# Binder positions facing a Saprospiraceae RNA polymerase sigma factor

The target is an RNA polymerase sigma factor from Saprospiraceae bacterium.

Target sequence: MNERIVTDEQIMMQVKDGGLRQLALLFERYQVPIYRYFLQTLQDQTLSEDLTQNVFERIIKYRHSFRDDSIFKHWIFSIARNVRHDHYRSNQFTVPWEGQENEERAYSAEEQLVHVEDNGKLHRALNQLDPEYREVLILTRFEDMKYKEVAKIMGCTEGTIKSKVHRAIQKLKHLYLKEEAYENLG

Starting binder sequence: SEIDELRDALIKILEEVERTKPPKKTKKAIKKVIDKSIPILEEHEDENPSELRVLKIIVRVFLG

Modelled complex:
Amino acid sequence: MNERIVTDEQIMMQVKDGGLRQLALLFERYQVPIYRYFLQTLQDQTLSEDLTQNVFERIIKYRHSFRDDSIFKHWIFSIARNVRHDHYRSNQFTVPWEGQENEERAYSAEEQLVHVEDNGKLHRALNQLDPEYREVLILTRFEDMKYKEVAKIMGCTEGTIKSKVHRAIQKLKHLYLKEEAYENLG
Amino acid sequence: SEIDELRDALIKILEEVERTKPPKKTKKAIKKVIDKSIPILEEHEDENPSELRVLKIIVRVFLG
């Protein structure tokens, strides 16, 4: 017997029918991927935790709009995208960091542990991408979604996603090489 | 276990709240009762951390 015979969609159908307890299974499957999506696009741990909770609040609130022929992963990431956009519209977010020579300044030991497995130059280059390019790379490369899945989430064509991915990779490569040249000048 | 039974009872109350959509004052009274039970569940969070987190989210959505 397969251990994972219950799909996300089957669980969500139970949640729609008044089995709200079953949402805990989806929470276990998705809390980390959703948190990671926010952290990678917003770079703010506290905000990312808050928005992750907001995603699950919306799942409960709008559970009846999940269609029988829908893919849950696409639906929850669409919600996450809307939650992020709604947050910025509602708060008119502005980040005035005066005296901030400092994005590459010493990470704390805890922050360094968070980033220790990855190339720090790659992370910094990714964070310099325009948000739309960064998002398309996060969804396609980090969340391992197929281009047609990402196209549905972002409301565009698969061909547009292919073009955005290509442009995002070229821009990331340029930013990464710029980071490398800068470090070598010191 | 008694903790599982408490959690299940609270979820059933919340499901009934959503189904019947009672007046605001009734929701407030229900929320006060549920809020007294949360610390008991928190003492045993290690057993069912995701279920407690989901319960708290349901409370926020249905009862404010």

Both the structures and the verdicts on binding below were computed, each verdict resting on how good the modelled interface was predicted to be, and nothing here was measured.

## Helix 1 beside L20 and R21, and the end of helix 3

Trial 1 applied two mutations to the starting binder, the first parent: E15Y in helix 1 and V61I near the end of helix 3. The double mutant was computed to be highly unfavorable, so the parent stayed as it was. In the parent, the binder's E15 lay against the target's L20 and its side chain hydrogen-bonded to that residue's backbone, while V61 packed against the target's E57, I60 and K61. With both changes in place, the model no longer settled on a reliable way of docking, so there were no new contacts to compare. Tyrosine is much bulkier than glutamate and may not have fitted, but the pair was never separated.

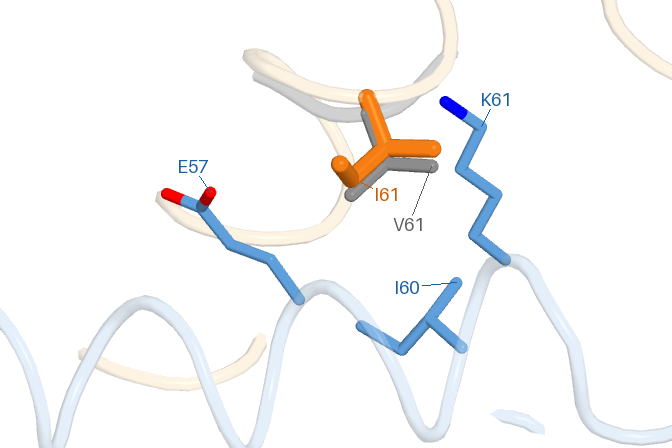
Close-up of V61I, with the old side chain in gray, the new one in orange and the target's E57, I60 and K61 in blue. Only one of the repeated predictions is pictured each time, with dashes for its possible hydrogen bonds; the description keeps to bonds found in a majority of the models.

Trial 2 paired D8N in helix 1 with F62W in helix 3. This version is expected to be a weaker binder than the parent, and neither mutation was kept. The binder's D8 had formed a salt bridge with the target's R21; N8 kept only a hydrogen bond to it. At position 62, tryptophan still covered the target's L20 and I60 and also reached R63. A likely reason for the loss is that asparagine has no negative charge to offer an arginine, though the larger ring at 62 could have contributed.

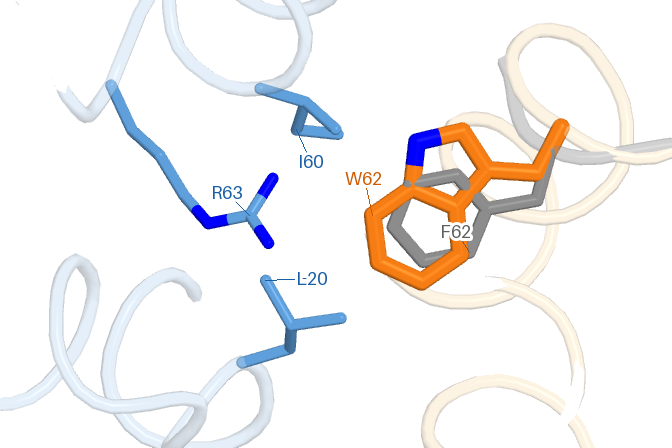
Close-up of F62W, with the old binder laid onto the new pose and the target's L20, I60 and R63 shown.

## The middle of helix 3 over F27, and both helices near R21

Trial 3 made two neighboring mutations in helix 3, R53M and V54I. Together they were predicted to stabilize the complex, and both were carried into the new parent. The residues touched were the same as before: position 53 lay on the target's F27, and position 54 on L23, A24 and F27. Elsewhere, the binder's R60 gained a hydrogen bond to the target's Q53, while the binder's I57 lost its contact with that residue. The gain probably reflects greasier side chains against a largely greasy patch, but the trial cannot say which mutation mattered more.

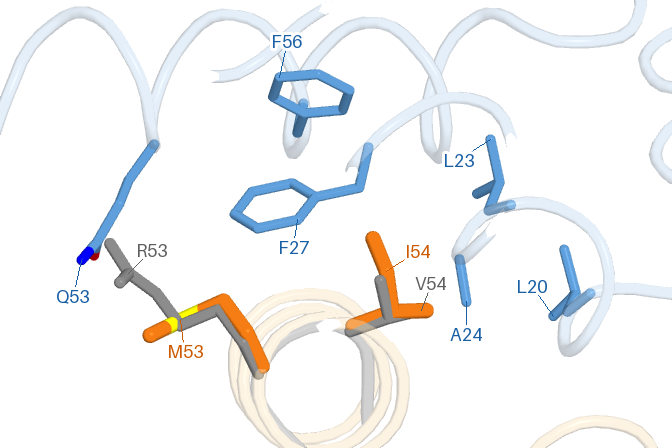
Close-up of V54I and R53M beside the target's L20, L23, A24, F27, Q53 and F56.

Trial 4 joined S50L to M53R, the second of which put back the arginine of the starting design. The combination was predicted to bind far worse, and the parent was retained. The parent's S50 had hydrogen-bonded to the target's E28, and its M53 had packed on F27. Neither replacement could be assessed, because the modelled complex lost any dependable arrangement. Since the starting design had docked with R53 in place, S50L is the likelier culprit: leucine cannot hydrogen-bond through its side chain to a glutamate. That remains a suspicion, as the two changes came together.

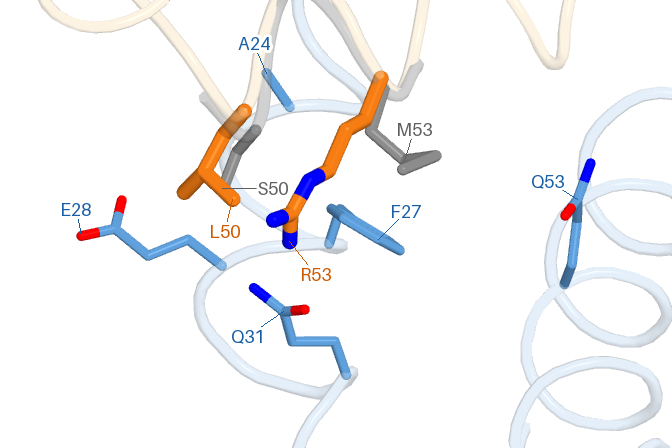
Close-up of S50L and M53R, with the target's A24, F27, E28, Q31 and Q53.

Trial 5 combined R7M in helix 1 with I58T in helix 3. The result is expected to be a stronger binder, and both mutations entered the parent. R7 had made no lasting contact in the parent, whereas M7 lay against the target's R21. In contrast, T58 kept only a faint touch on L20 and I60, where I58 had packed well. The binder's E18 also gained a salt bridge with the target's R63, and E51 came to rest on R21. Removing a positive charge from the neighborhood of R21 is a plausible source of the benefit; the contacts do not show why the smaller, more polar threonine was acceptable.

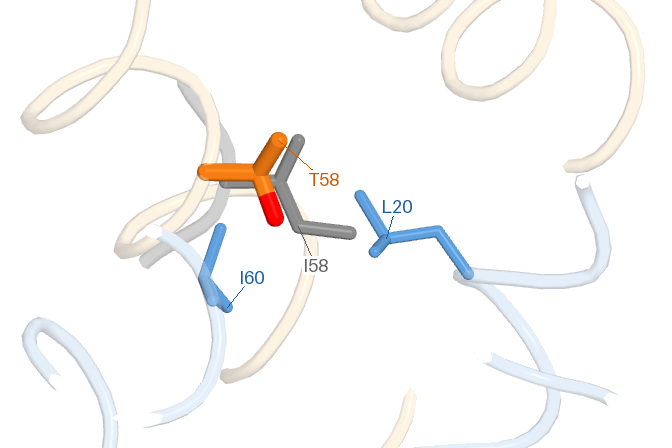
Close-up of I58T, with the target's L20 and I60.

## Helix 1 along G18, L20 and R21

Trial 6 tested I11F in helix 1 with P39V in helix 2. The computed binding was essentially unchanged, so the parent was not replaced. The binder's I11 had packed on the target's R21, and F11 did the same while also reaching L20. Position 39 had no lasting contact with the target before or after. The extra reach of the phenylalanine evidently brought no net predicted gain, and the contacts do not explain why.

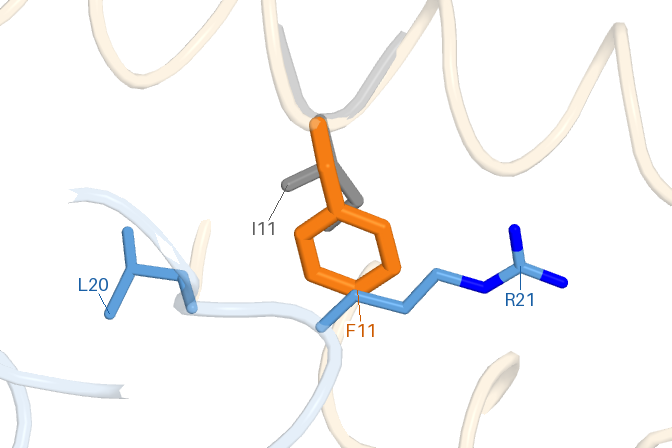
Close-up of I11F, with the target's L20 and R21.

Trial 7 placed two polar residues in helix 1, M7Q and E15S. The variant was predicted to bind about as well as the parent, which therefore stood. Q7 still lay on the target's R21, as M7 had. At position 15, the parent's glutamate packed on G18 and L20 and hydrogen-bonded to the backbone of L20; serine only grazed L20. The binder's D8 added packing on R21, while E51 lost its own. Glutamine, like methionine, is uncharged, which fits the idea that position 7 mainly needs to avoid a positive charge. The loss at 15 was either minor or offset elsewhere.

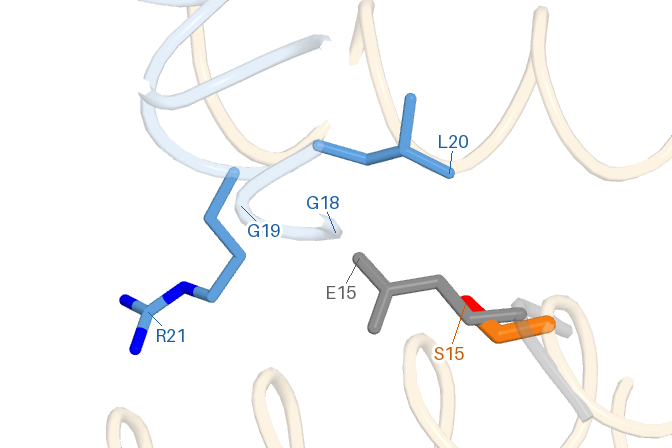
Close-up of E15S, with the target's G18, G19, L20 and R21.

Trial 8 brought together D4R and E15D, both in helix 1. This pair was predicted to destabilize the complex, and the parent was kept. The binder's D4 had held the target's R21 with a salt bridge and a hydrogen bond from its own backbone. R4 instead set one positive charge near another, and the binder's M7 also lost its contact with R21. D15 made only light contact with G18 and L20. Because the similar loss in E15S had come at no clear cost, the charge reversal at position 4 is the more probable cause.

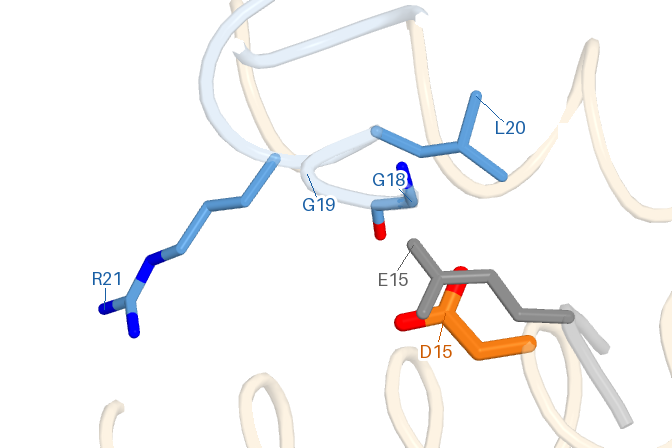
Close-up of E15D, with the target's G18, G19, L20 and R21.

## Helix 3 against F56, E57 and I60, with its R21 contact

Trial 9 shortened one acid and introduced another, with E18D in helix 1 and I57D in helix 3. It was computed to be strongly unfavorable, so neither mutation was adopted. D18 preserved the salt bridge with the target's R63. The binder's I57, however, had packed on the target's F56, E57 and I60, and D57 kept contact only with E57, a residue of the same negative charge. Burying an acid where a greasy side chain had been, next to another acid, is the likeliest reason for the large loss.

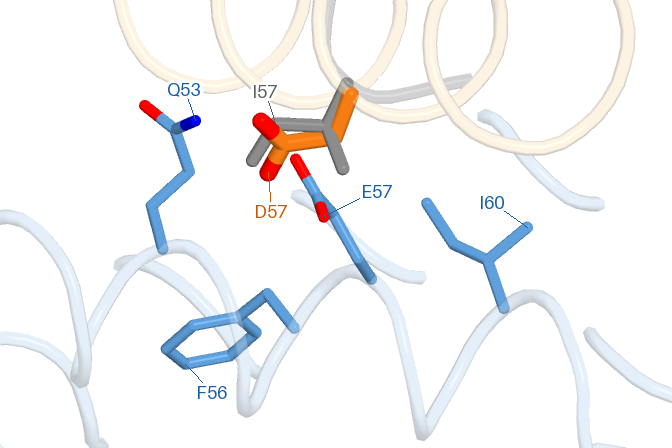
Close-up of I57D, with the target's Q53, F56, E57 and I60.

Trial 10 changed two helix 3 positions, E51R and V61N. The double mutant is expected to be a much weaker binder, and the parent remained in place. The parent's E51 had formed a salt bridge with the target's R21 while packing on R21 and A24. R51 stayed on A24 but faced R21 with a like charge, and the binder's D4 and M7 lost contacts with R21 as well. N61 gained a hydrogen bond to the backbone of the target's E57 but no longer covered I60 or K61. Charge repulsion at R21 probably accounts for part of the loss; the share due to V61N is unknown.

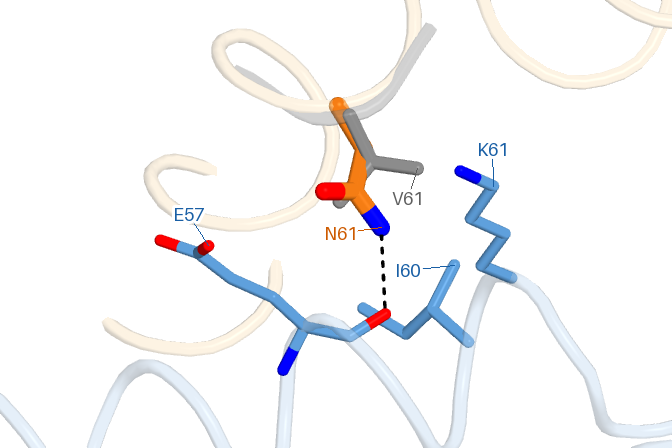
Close-up of V61N, with the target's E57, I60 and K61.

## Helix 1 and helix 3 around R21 and R63

Trial 11 returned to helix 1 with D8R and I11T. The change was predicted to make binding worse, and the parent carried on unaltered. The binder's D8 had formed a salt bridge with the target's R21, and R8 replaced that attraction with a like charge. T11 still packed on R21, although the binder's E51 did not. The reversed charge at position 8 is the simplest explanation, with some doubt left by the smaller, more polar residue at 11.

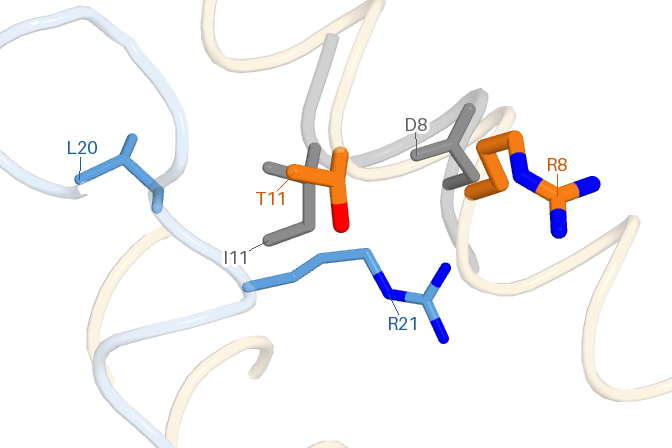
Close-up of I11T and D8R, with the target's L20 and R21.

Trial 12 tried I11L and E18Y, again in helix 1. Predicted binding stayed level with the parent, and neither mutation was taken up. L11 packed on the target's R21 just as I11 had. Y18 gave up the salt bridge with R63 and turned to the target's H64, with packing and a hydrogen bond. The binder's E15 then formed a salt bridge with R63 but lost its hydrogen bond to the backbone of L20. The new contacts may have balanced the lost ones.

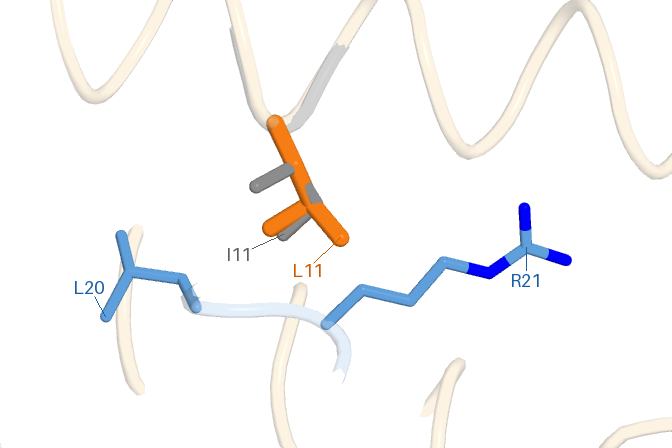
Close-up of I11L, with the target's L20 and R21.

Trial 13 neutralized two acids, with E18A in helix 1 and E51Q in helix 3. The variant was predicted to bind worse, leaving the parent unchanged. A18 hardly reached the target's R63, where E18 had formed a salt bridge. Q51 still packed on R21 and A24, but with a hydrogen bond to R21 in place of the salt bridge. The binder's F62 also lost its contact with L20. Two charge pairings with arginines disappeared at once, which probably explains the loss without showing which counted more.

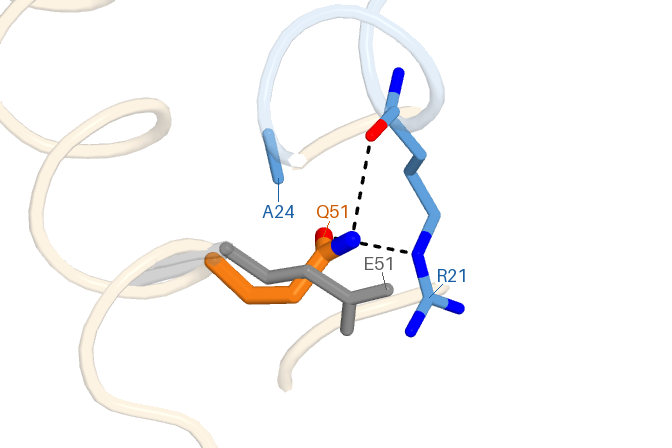
Close-up of E51Q, with the target's R21 and A24.

## Helix 3 from E28 to I60

Trial 14 added two acids to helix 3, S50D and R60E. Together they were computed to be very unfavorable, and the parent was kept. D50 still packed on the target's A24 and E28, and touched F27 too, but it brought a negative charge close to E28. E60 kept the hydrogen bond to Q53, yet the former salt bridge with the target's E57 became a meeting of like charges. Repulsion at both sites is a reasonable inference; their separate costs are unknown.

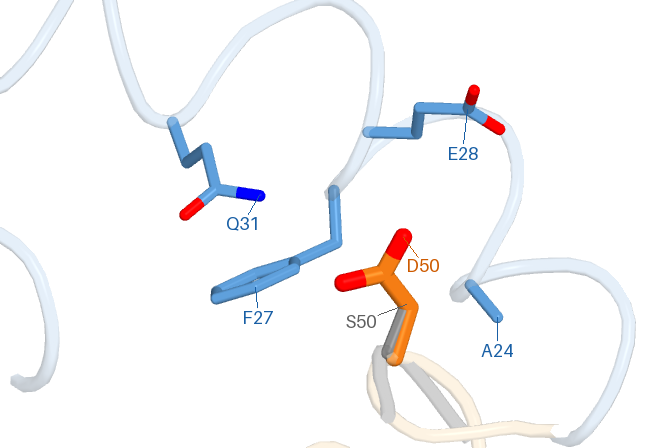
Close-up of S50D, with the target's A24, F27, E28 and Q31.

Trial 15 replaced two greasy helix 3 residues, using I54N and F62A. The complex was predicted to be greatly destabilized, so both mutations were dropped. N54 still touched the target's L23, A24 and F27 and gained a hydrogen bond to the backbone of L20. A62, by contrast, lost all steady contact where F62 had covered L20 and I60. The loss of greasy surface is the likely reason, most visibly at 62, though a polar residue at 54 may also have hurt.

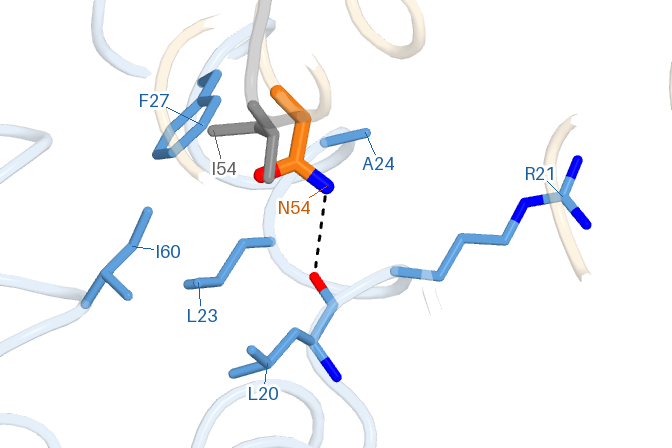
Close-up of I54N, with the target's L20, R21, L23, A24, F27 and I60.

Trial 16 put E51D together with F62N in helix 3. This design is expected to be a far weaker binder, and the parent held. D51 kept the salt bridge with the target's R21 but no longer packed on A24. N62 made no steady contact with the target. Since the charge pairing at 51 survived, the small polar residue at 62 is the stronger suspect.

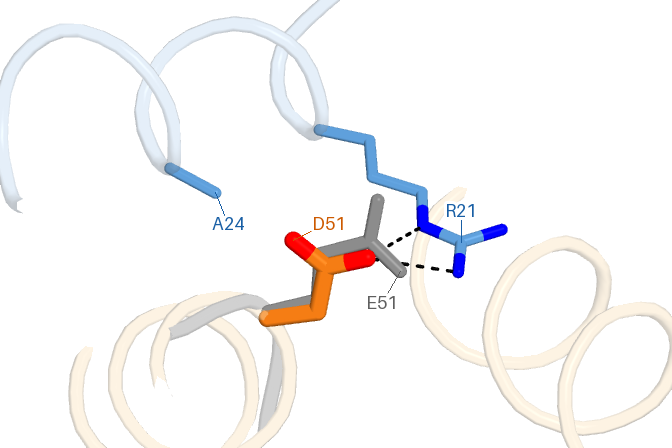
Close-up of E51D, with the target's R21 and A24.

Trial 17 combined K12N in helix 1 with F62D in helix 3. Its predicted binding was much worse, and neither mutation was kept. Position 12 had no steady contact with the target in either version. D62 formed a salt bridge with the target's R63 but gave up the packing on L20 and I60. The binder's I57 also lost F56, and R60 lost its hydrogen bond to Q53. The new charge pairing apparently could not replace the buried aromatic ring.

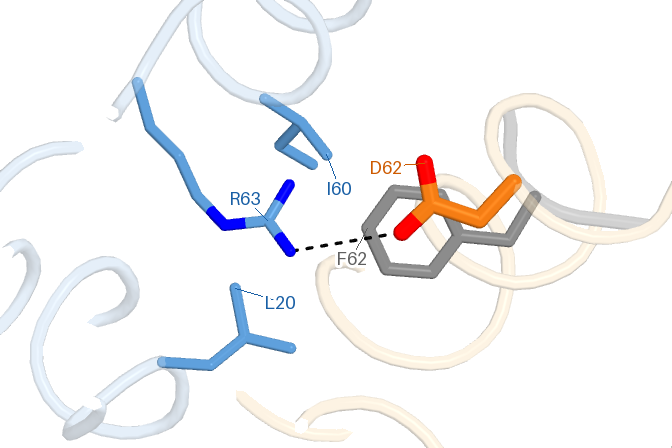
Close-up of F62D, with the target's L20, I60 and R63.

The best design overall was the parent formed in trial 5, carrying R7M, R53M, V54I and I58T. It is predicted to bind far better than the starting binder.

Final binder sequence: SEIDELMDALIKILEEVERTKPPKKTKKAIKKVIDKSIPILEEHEDENPSELMILKITVRVFLG

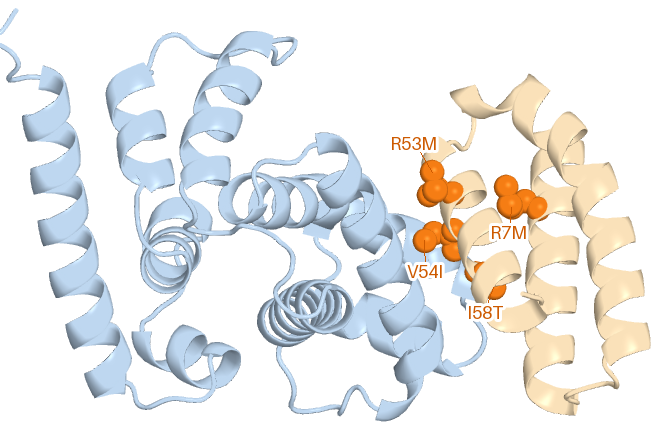
The whole final complex, with the target in pale blue, the binder in pale orange and the side chains that differ from the start as orange spheres.

## What this target wants from a binder

The predictions favor a greasy strip on helix 3 flanked by well-placed charges. Position 62 should carry a large aromatic residue over the target's L20 and I60: alanine, asparagine and aspartate there all accompanied large losses. Tryptophan came with a smaller loss, alongside D8N. Positions 54 and 57 favor greasy side chains, and methionine at 53 suits F27, though its benefit was never separated from that of V54I. Valine is the safe choice at 61. Threonine is acceptable at 58.

Around the target's R21, the predictions favor acids at binder positions 4, 8 and 51, and no positive charge at 7. Every change at 4, 8 or 51 accompanied a loss, although always with a partner mutation. Position 11 tolerated isoleucine, leucine and phenylalanine. Position 15 tolerated serine, and position 18 tolerated tyrosine, so their glutamates look helpful but replaceable.

At the other end of the charge pattern, arginine at 60 suits the target's E57, and serine at 50 suits the space near E28. What to avoid, on these predictions, is an acid facing E28 or E57, a basic residue facing R21, and a small or polar residue in place of F62.